# Antibody Fv design against an SCP2 domain-containing protein

The target was an SCP2 domain-containing protein from Alphaproteobacteria.

Target sequence: MAEEDDIPQEMRDRVAASDFDKVMKFDCGDDGVVVINRREVTRRDMEADCTITLSKKNLEKLLKGDLNPMTAFLTGKIKVDGDLSVAMQLQTLL

Starting Fv, numbered sequentially along each chain: VH: QVQLVQSGAEVKKPGSSVKVSCKASGGTFTDYFIHWVRQAPGQGLEWIGRIDNEDDETNYNQKFKGRATITADKSTSTAYMELSSLRSEDTAVYYCARDGTKDHPEFQYWGQGTLVTVSS VL: QIQLTQSPSSLSASVGDRVTITCSASSSVLNIYWYQQKPGKAPKAWIYYTNKLESGVPSRFSGSGSGTDYTLTISSLQPEDFATYYCQQINGTSWTFGGGTKVEIK

Predicted structure:
């Protein structure tokens, strides 16, 4: 995960154009992390305002638009720790 | 095509256990949760619990915690629900169900149901 | 935990009638999901995210509501709509059904 660029350029552009001013981390355990640090996307781990724990497979689905973030939350496919108001911004960022 | 096929009807005595199977086909088994729901004769739907087929994490309705055990076998794409210490009140049709796809958190796919009758 | 109370528990209606079924939650929920069940059959997903119709569901069905109060409406009841309807809430850790509303032929 850390060396593969599975982050769509459209997503990077969307995040860069947004008003997002927090740190959101996607934690895939042994498969690594993806961090939205304000308006930049990185694979470098850091402390975050909100951490979303999920499988690598489900992260790929979220990034490709194949899994709706609200649906993922409601079904328990993602687990949210930290600031829930930051998690709510996920739908507009992706 | 998604299908959930359940084991056949069972007749049990009070105090025994029952284990109902649910074989899933279509899609990737580890991508979904399998839920168990029961319906007593003439009554409504009652959620029992669910399992994440990827890591075997379970959640249970508190009413059934301690009596219901939900498991999954990835190699056969089959989930199981075992209910112990059966009573006559446990007579019901037991359904398995799974969540939908992309935009559907609800139970889009259901098994055909398994009638479990608990009587002396 | 969240409880869902459906009203009425049953109703008798004629073809062509407007039918409204309510689902009241004990505390605020994000959305309500509706299922249709005919005797001897498994439930079918019918309305999701409060107001979105599943594929194949006729446009005479609609869902609405927010907070604690939700409804399913059938604008002009048809013979195939005689069934029991259940509401459901989903919140990531629990899945709760209402008690059901049976719609019968008058």
């Amino acid at each position: 995960m850390a060396e593969e660029d599975d982050i769509p350029q459209e997503m990077r552009d969307r995040v860069a154009a947004s008003d997002f001013d927090k740190v959101m981390k996607f934690d895939c355990g042994d498969d690594g992390v993806v961090v939205i640090n304000r308006r930049e996307v990185t694979r470098r781990d850091m402390e975050a305002d909100c951490t979303i724990t999920l499988s690598k497979k489900n992260l790929e689905k979220l990034l490709k638009g194949d899994l709706n973030p609200m649906t993922a939350f409601l079904t328990g496919k993602i687990k949210v720790d930290g600031d829930l108001s930051v998690a709510m911004q996920l739908q507009t960022l992706l | 095509q998604v299908q959930l096929v359940q084991s056949g009807a069972e007749v049990k005595k009070p105090g025994s256990s029952v284990k109902v199977s649910c074989k899933a086909s279509g899609g990737t088994f580890t991508d979904y949760f399998i839920h168990w729901v029961r319906q007593a004769p003439g009554q409504g739907l009652e959620w029992i619990g669910r399992i994440d087929n990827e890591d075997d994490e379970t959640n249970y309705n508190q009413k059934f915690k301690g009596r219901a055990t939900i498991t999954a076998d990835k190699s056969t794409s089959t989930a199981y629900m075992e209910l112990s210490s059966l009573r006559s009140e446990d007579t019901a049709v037991y359904y398995c169900a799974r969540d939908g796809t992309k935009d559907h958190p609800e139970f889009q796919y259901w098994g055909q149901g398994t009638l479990v009758t608990v009587s002396s | 935990q969240i409880q869902l109370t459906q009203s009425p528990s049953s109703l008798s209606a004629s073809v062509g009638d407007r039918v409204t079924i309510t689902c009241s939650a004990s505390s605020s929920v994000l959305n309500i999901y509706w299922y249709q069940q005919k005797p001897g059959k498994a439930p079918k997903a019918w309305i999701y995210y409060t107001n979105k119709l599943e594929s194949g569901v006729p446009s005479r069905f609609s869902g609405s509501g927010s907070g604690t109060d939700y409804t399913l409406t059938i604008s002009s009841l048809q013979p195939e709509d005689f069934a029991t309807y259940y509401c459901q809430q989903i919140n990531g850790t629990s899945w709760t059904f209402g008690g059901g509303t049976k719609v019968e032929i008058k």

All structures and binding outcomes here were computed predictions, not measurements.

Trial 1. VH D31→P replaced a CDR-H1 aspartate that formed salt bridges with target K57 and K61. Against the starting design, predicted binding was judged far worse. The variant could not be placed reliably on the target. Proline removed the charge that paired with both lysines and may also have distorted the loop.

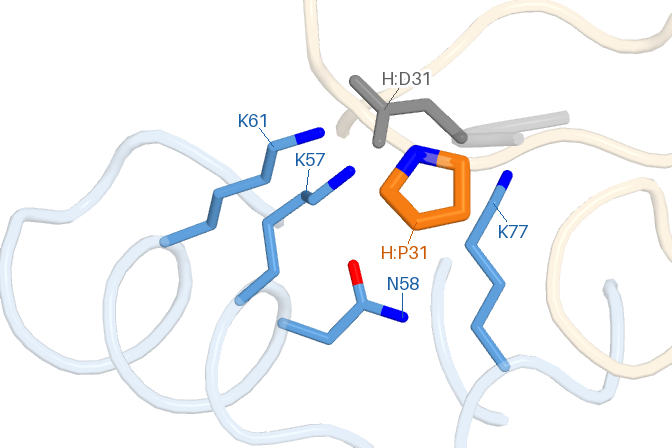
VH D31→P laid onto the earlier pose beside target K57, N58, K61 and K77, with the old side chain gray, the new one orange and target residues blue. In every panel, a dashed line is a polar contact in that particular model; some don't hold up in repeat predictions, and the text doesn't count them.

Trial 2. VL Y49→N replaced a CDR-L2 tyrosine that lay against target M70 and L74 and made hydrogen bonds to target T71, including its backbone. The replacement was predicted to be roughly binding-neutral and was not kept. Asparagine made no stable contact, and VH F33 lost its contact with target G76. The contacts did not explain why these losses cost so little.

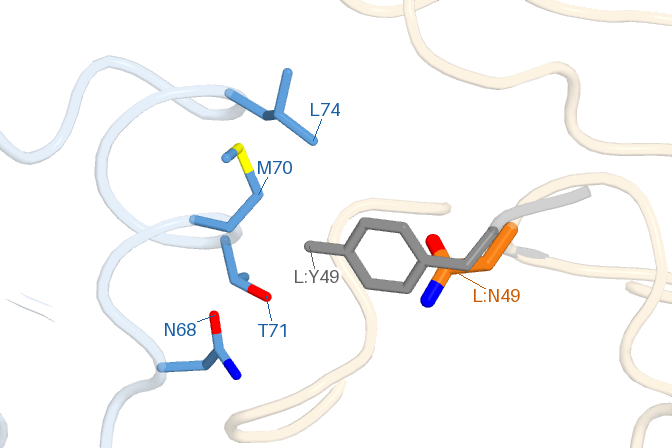
VL Y49→N with target N68, M70, T71 and L74.

Trial 3. VH K102→G removed a CDR-H3 lysine that hydrogen-bonded to the backbone of target G65, rested on target D66 and shared a backbone hydrogen bond with target N68. The replacement sharply reduced predicted affinity. No dependable model of the complex emerged. Glycine probably gave up the side-chain contacts and loosened the backbone that met the target loop.

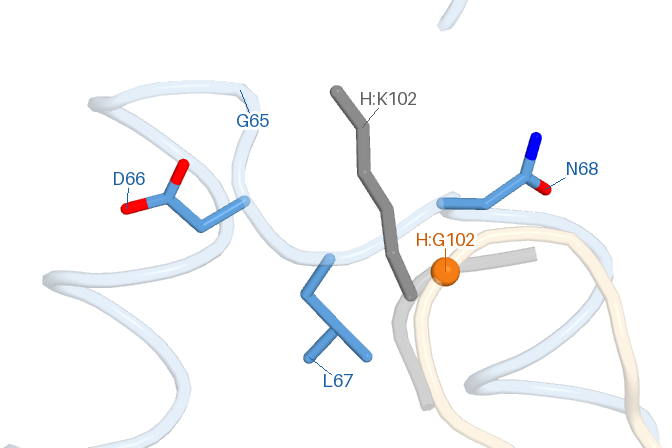
VH K102→G with target G65, D66, L67 and N68.

Trial 4. VH H104→G changed a CDR-H3 histidine that only grazed target T71. Compared with the best design so far, computed binding was far worse. The binding orientation became uncertain. So slight a contact did not account for the loss; histidine may have supported the shape of CDR-H3, or glycine may have made the loop too flexible.

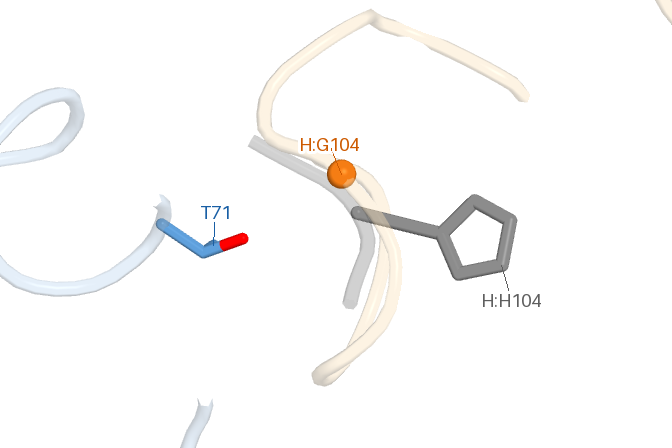
VH H104→G beside target T71.

Trial 5. VH E54→V put a hydrophobic residue in place of a CDR-H2 glutamate that lightly touched target S55. It was about neutral for modelled binding and was not carried forward. Valine had no consistent contact, while the backbone of VH D31 gained a hydrogen bond to target K77. The glutamate apparently contributed little in this design.

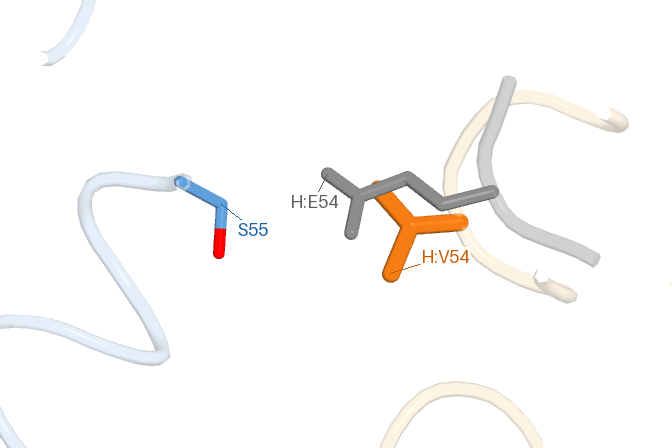
VH E54→V beside target S55.

Trial 6. VL L30→Y replaced a CDR-L1 leucine that just reached target M70 and L74. The replacement enhanced predicted affinity, and the variant became the best design so far. Tyrosine packed against target F73 and L74, although VH E57 lost its salt bridge with target K79. The larger aromatic side chain probably covered this hydrophobic face of the target helix more fully than leucine had.

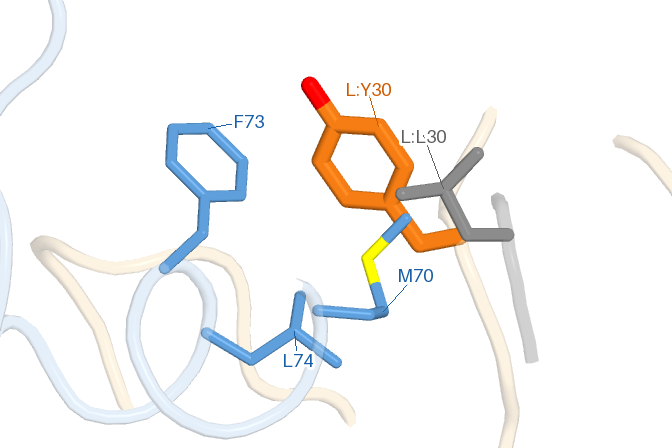
VL L30→Y with target M70, F73 and L74.

Trial 7. VL G92→R added a long side chain to a CDR-L3 residue that shared a backbone hydrogen bond with target L74. Against the best design so far, now carrying VL Y30, predicted binding was judged equivalent, and glycine stayed. Arginine preserved that bond and lay against target F73 and L74. The VH D31 backbone gained a hydrogen bond to target K77, while VH F33 lost contact with target G76. The cost of ordering a flexible, charged side chain may have offset the added packing.

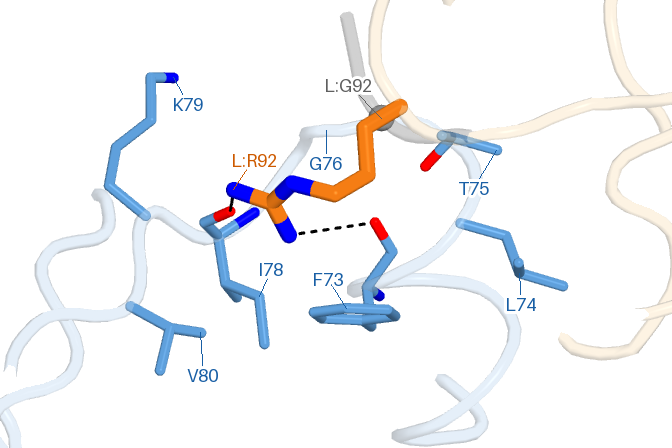
VL G92→R with target F73, L74, T75, G76 and nearby residues.

Trial 8. VH D103→L replaced a CDR-H3 aspartate that hydrogen-bonded to target N68. This was a large loss for predicted binding. The variant had no trustworthy bound arrangement. Leucine, though similar in shape, offered no side-chain partner for the asparagine amide, which was a likely cause.

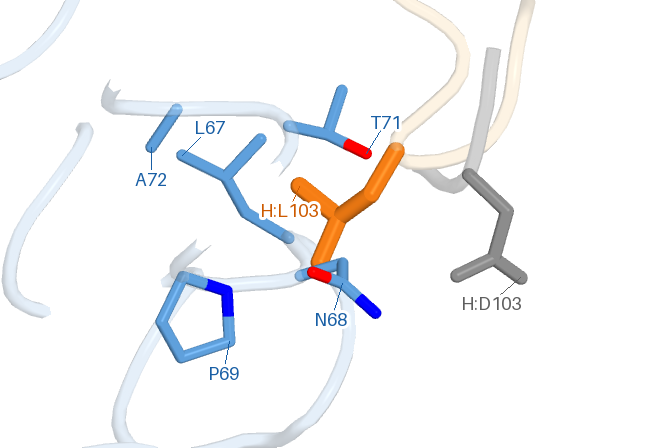
VH D103→L laid onto the earlier pose with target L67, N68, P69, T71 and A72.

Trial 9. VH D31→A trimmed the aspartate that paired with target K57 and K61. The replacement reduced computed affinity. Alanine only brushed target K61 and K77. VH T30 lost its hydrogen bond to target K57 and VH F33 its contact with target G76, while VH E54 came to rest against target K57. Since alanine rarely strains a loop, the result suggested that the negative charge itself mattered.

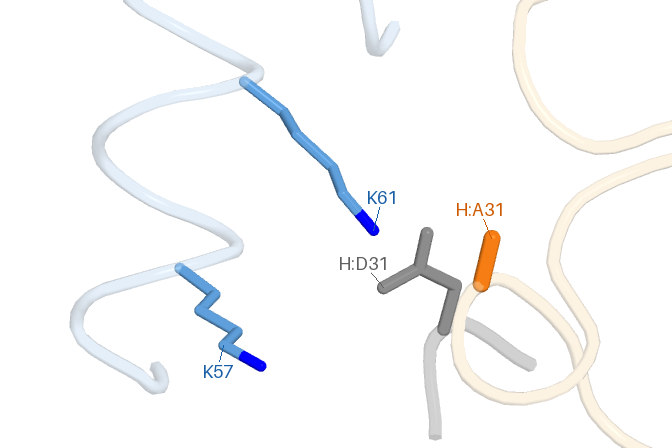
VH D31→A with target K57 and K61.

Trial 10. VH D103→R reversed the charge of the residue bonded to target N68. Its modelled binding was judged far worse than that of the best design so far. The complex was too uncertain for new contacts to be assigned. Taken with the leucine result, this suggested a need for a short hydrogen-bond acceptor, which a long, positively charged donor could not meet.

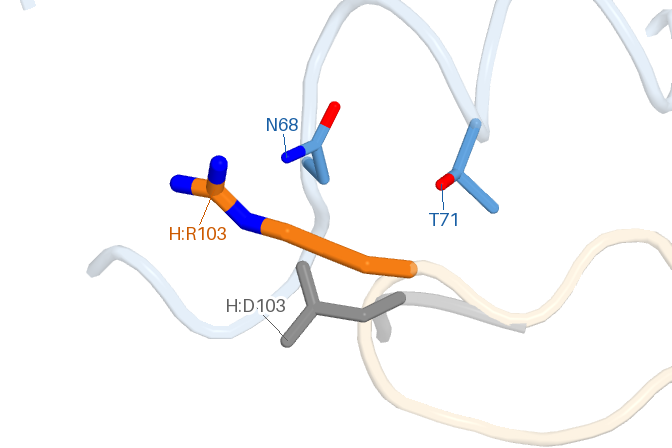
VH D103→R laid onto the earlier pose with target N68 and T71.

Trial 11. VL Y30→Q exchanged the tyrosine lying against target F73 and L74 for a flexible polar residue. The change was a loss for predicted binding. Glutamine held no lasting contact with the target, which supported the idea that the ring's hydrophobic packing accounted for the advantage of tyrosine.

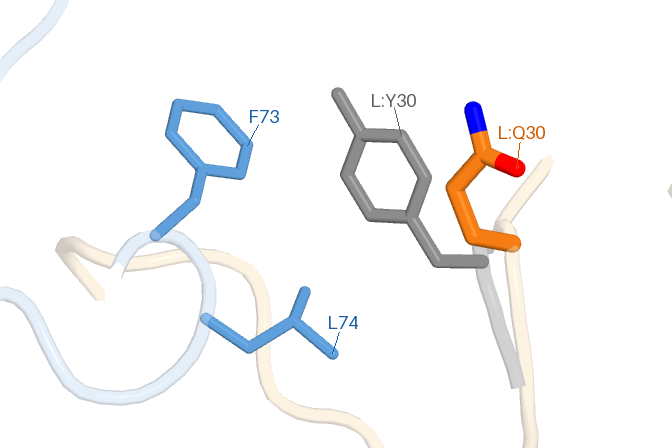
VL Y30→Q with target F73 and L74.

Trial 12. VH D31→F placed an aromatic ring where aspartate had formed salt bridges with target K57 and K61. The replacement greatly reduced expected affinity. No reliable placement on the target was found. Phenylalanine fared worse than alanine, probably because it added bulk beside the lysines as well as removing their charged partner.

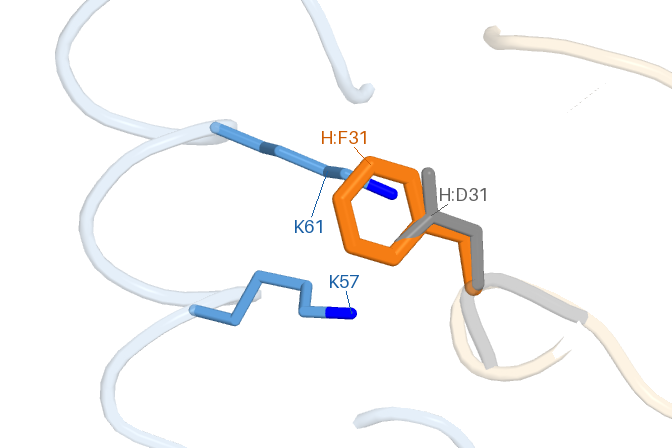
VH D31→F laid onto the earlier pose with target K57 and K61.

Trial 13. VH H104→S put a small polar residue in place of the histidine that skimmed target T71. Against the best design so far, predicted binding was judged worse. The serine backbone hydrogen-bonded to target T71, but VH K102, D103 and P105 lost contacts with target L67, N68 and T71, respectively. New contacts from VH D31, E54 and E57 to target K77, K57 and K79, respectively, did not compensate. As with glycine, the likely explanation was that histidine had helped position its CDR-H3 neighbors.

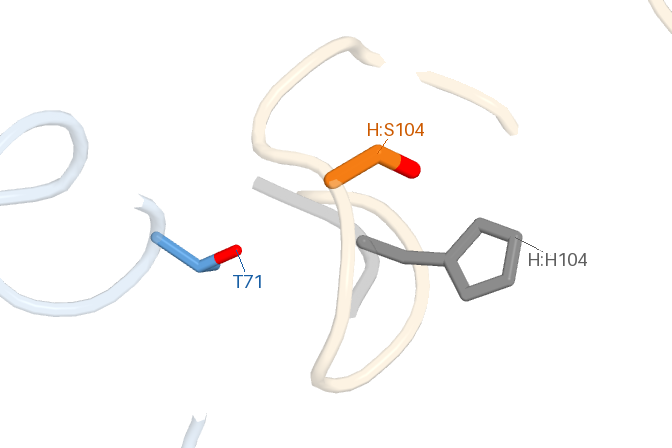
VH H104→S beside target T71.

Trial 14. VL Y49→N, now in the presence of VL Y30, again removed the tyrosine that touched target M70, T71 and L74. It was about neutral for computed binding and was not retained. Asparagine found no steady partner; VH E57 regained its salt bridge with target K79, and VH K102 lost contact with target L67. The matching outcomes in both backgrounds suggested that this tyrosine contributed less than its contacts implied.

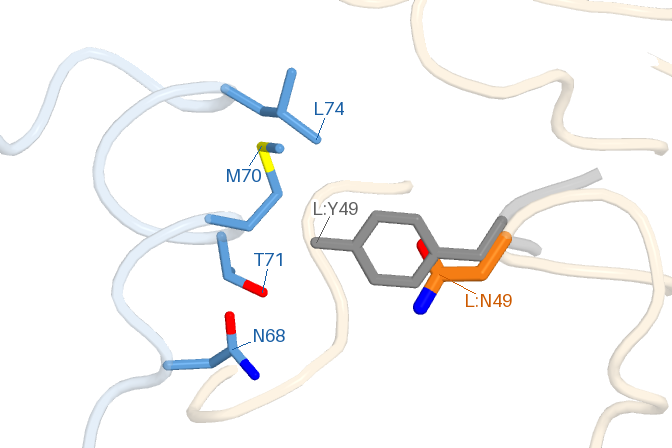
VL Y49→N with target N68, M70, T71 and L74.

Trial 15. VL I90→T replaced a CDR-L3 isoleucine that sat against target L74. The replacement left predicted affinity about the same, so isoleucine stayed. Threonine still touched target L74 and added a hydrogen bond to its backbone. The VH D31 backbone also bonded to target K77, and VH E57 paired with target K79. The hydroxyl's new bond may only have repaid the cost of shedding water and hydrophobic surface.

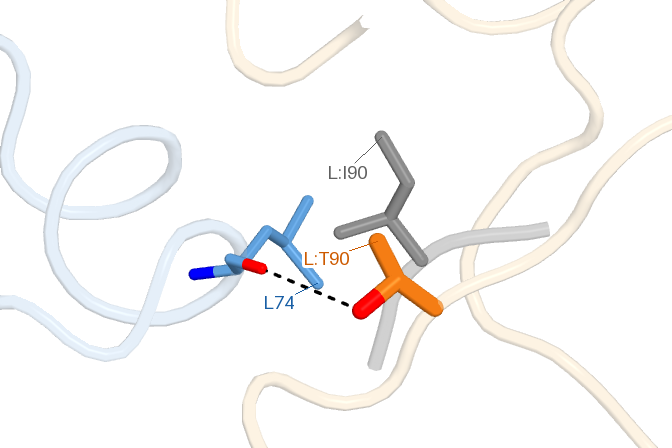
VL I90→T beside target L74.

Trial 16. VH F33→N replaced a CDR-H1 phenylalanine that rested on target G76 and K77. Predicted binding was judged better, and this variant became the best design so far. Asparagine hydrogen-bonded to the backbone of target T75. VH E54 gained hydrogen bonds to target S55 and N58, and VH E57 a salt bridge with target K79, while VH D99 lost its salt bridge with target K77 and VH K102 its contact with target L67. A small amide probably suited the backbone at this helix end better than a ring, and may have let CDR-H2 settle closer.

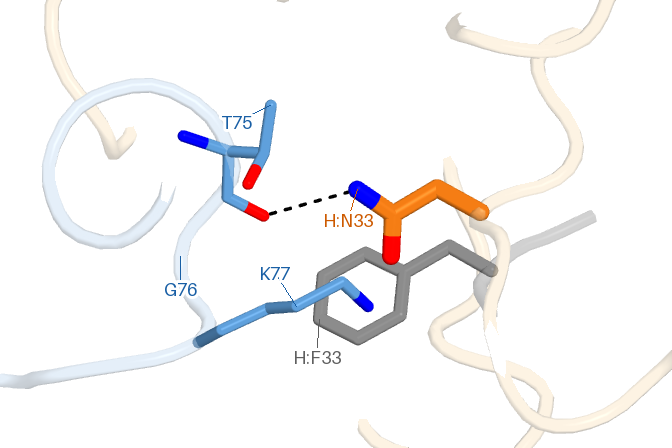
VH F33→N with target T75, G76 and K77.

Trial 17. VH D52→E lengthened a CDR-H2 aspartate in marginal contact with target G76 and K77. This was a loss for modelled binding. Glutamate only grazed those residues and target K79, and VH E54 lost its hydrogen bonds to target S55 and N58. With the charge unchanged, the extra length probably disturbed the seating of CDR-H2.

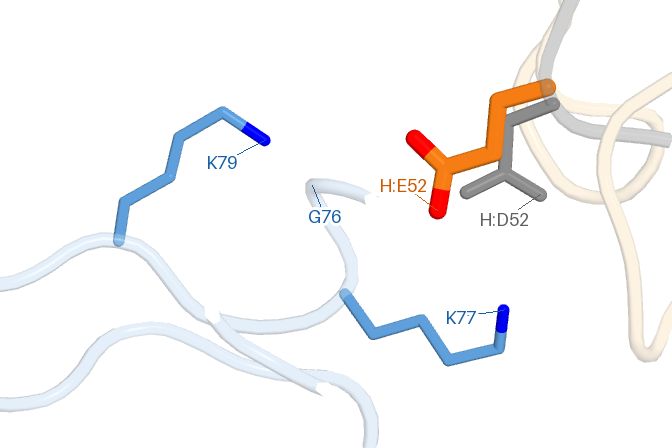
VH D52→E with target G76, K77 and K79.

The best design overall came from trial 16 and carried VL L30→Y and VH F33→N. It was predicted to bind better than the starting Fv, with moderate confidence in the modelled interface.

Final sequence: VH: QVQLVQSGAEVKKPGSSVKVSCKASGGTFTDYNIHWVRQAPGQGLEWIGRIDNEDDETNYNQKFKGRATITADKSTSTAYMELSSLRSEDTAVYYCARDGTKDHPEFQYWGQGTLVTVSS VL: QIQLTQSPSSLSASVGDRVTITCSASSSVYNIYWYQQKPGKAPKAWIYYTNKLESGVPSRFSGSGSGTDYTLTISSLQPEDFATYYCQQINGTSWTFGGGTKVEIK

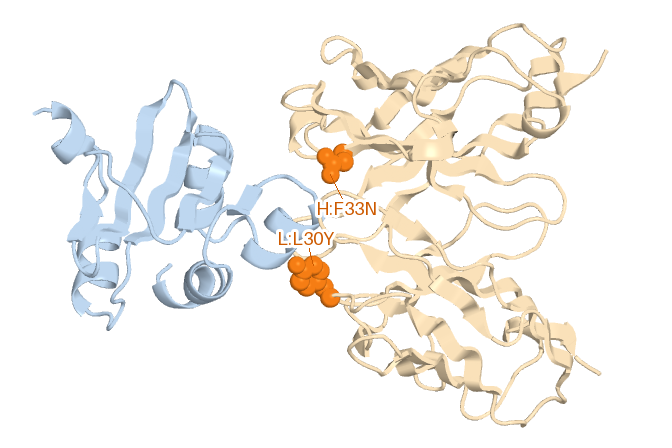
The whole final complex, with the target pale blue, the binder pale orange and side chains that differ from the start as orange spheres.

For this target, the predictions favored an aspartate at VH 31 facing target K57 and K61, and an intact CDR-H3 stretch: lysine at VH 102 along target G65 and D66, aspartate at VH 103 for target N68, and histidine at VH 104, probably for loop shape. They also favored an aromatic side chain at VL 30 over target F73 and L74, and a small hydrogen-bonding one at VH 33 beside the backbone of target T75. VH R50, D99 and P105 and VL I90, G92 and W95 helped enclose target L74 and T75.

The replacements tried at VL 49, 90 and 92 made little predicted difference, as did valine at VH 54, though that was tested before the glutamate gained its hydrogen bonds. The predictions argued against removing the acid at VH 31 or 103, shrinking VH 102 or 104, putting a flexible polar residue at VL 30, or lengthening VH D52.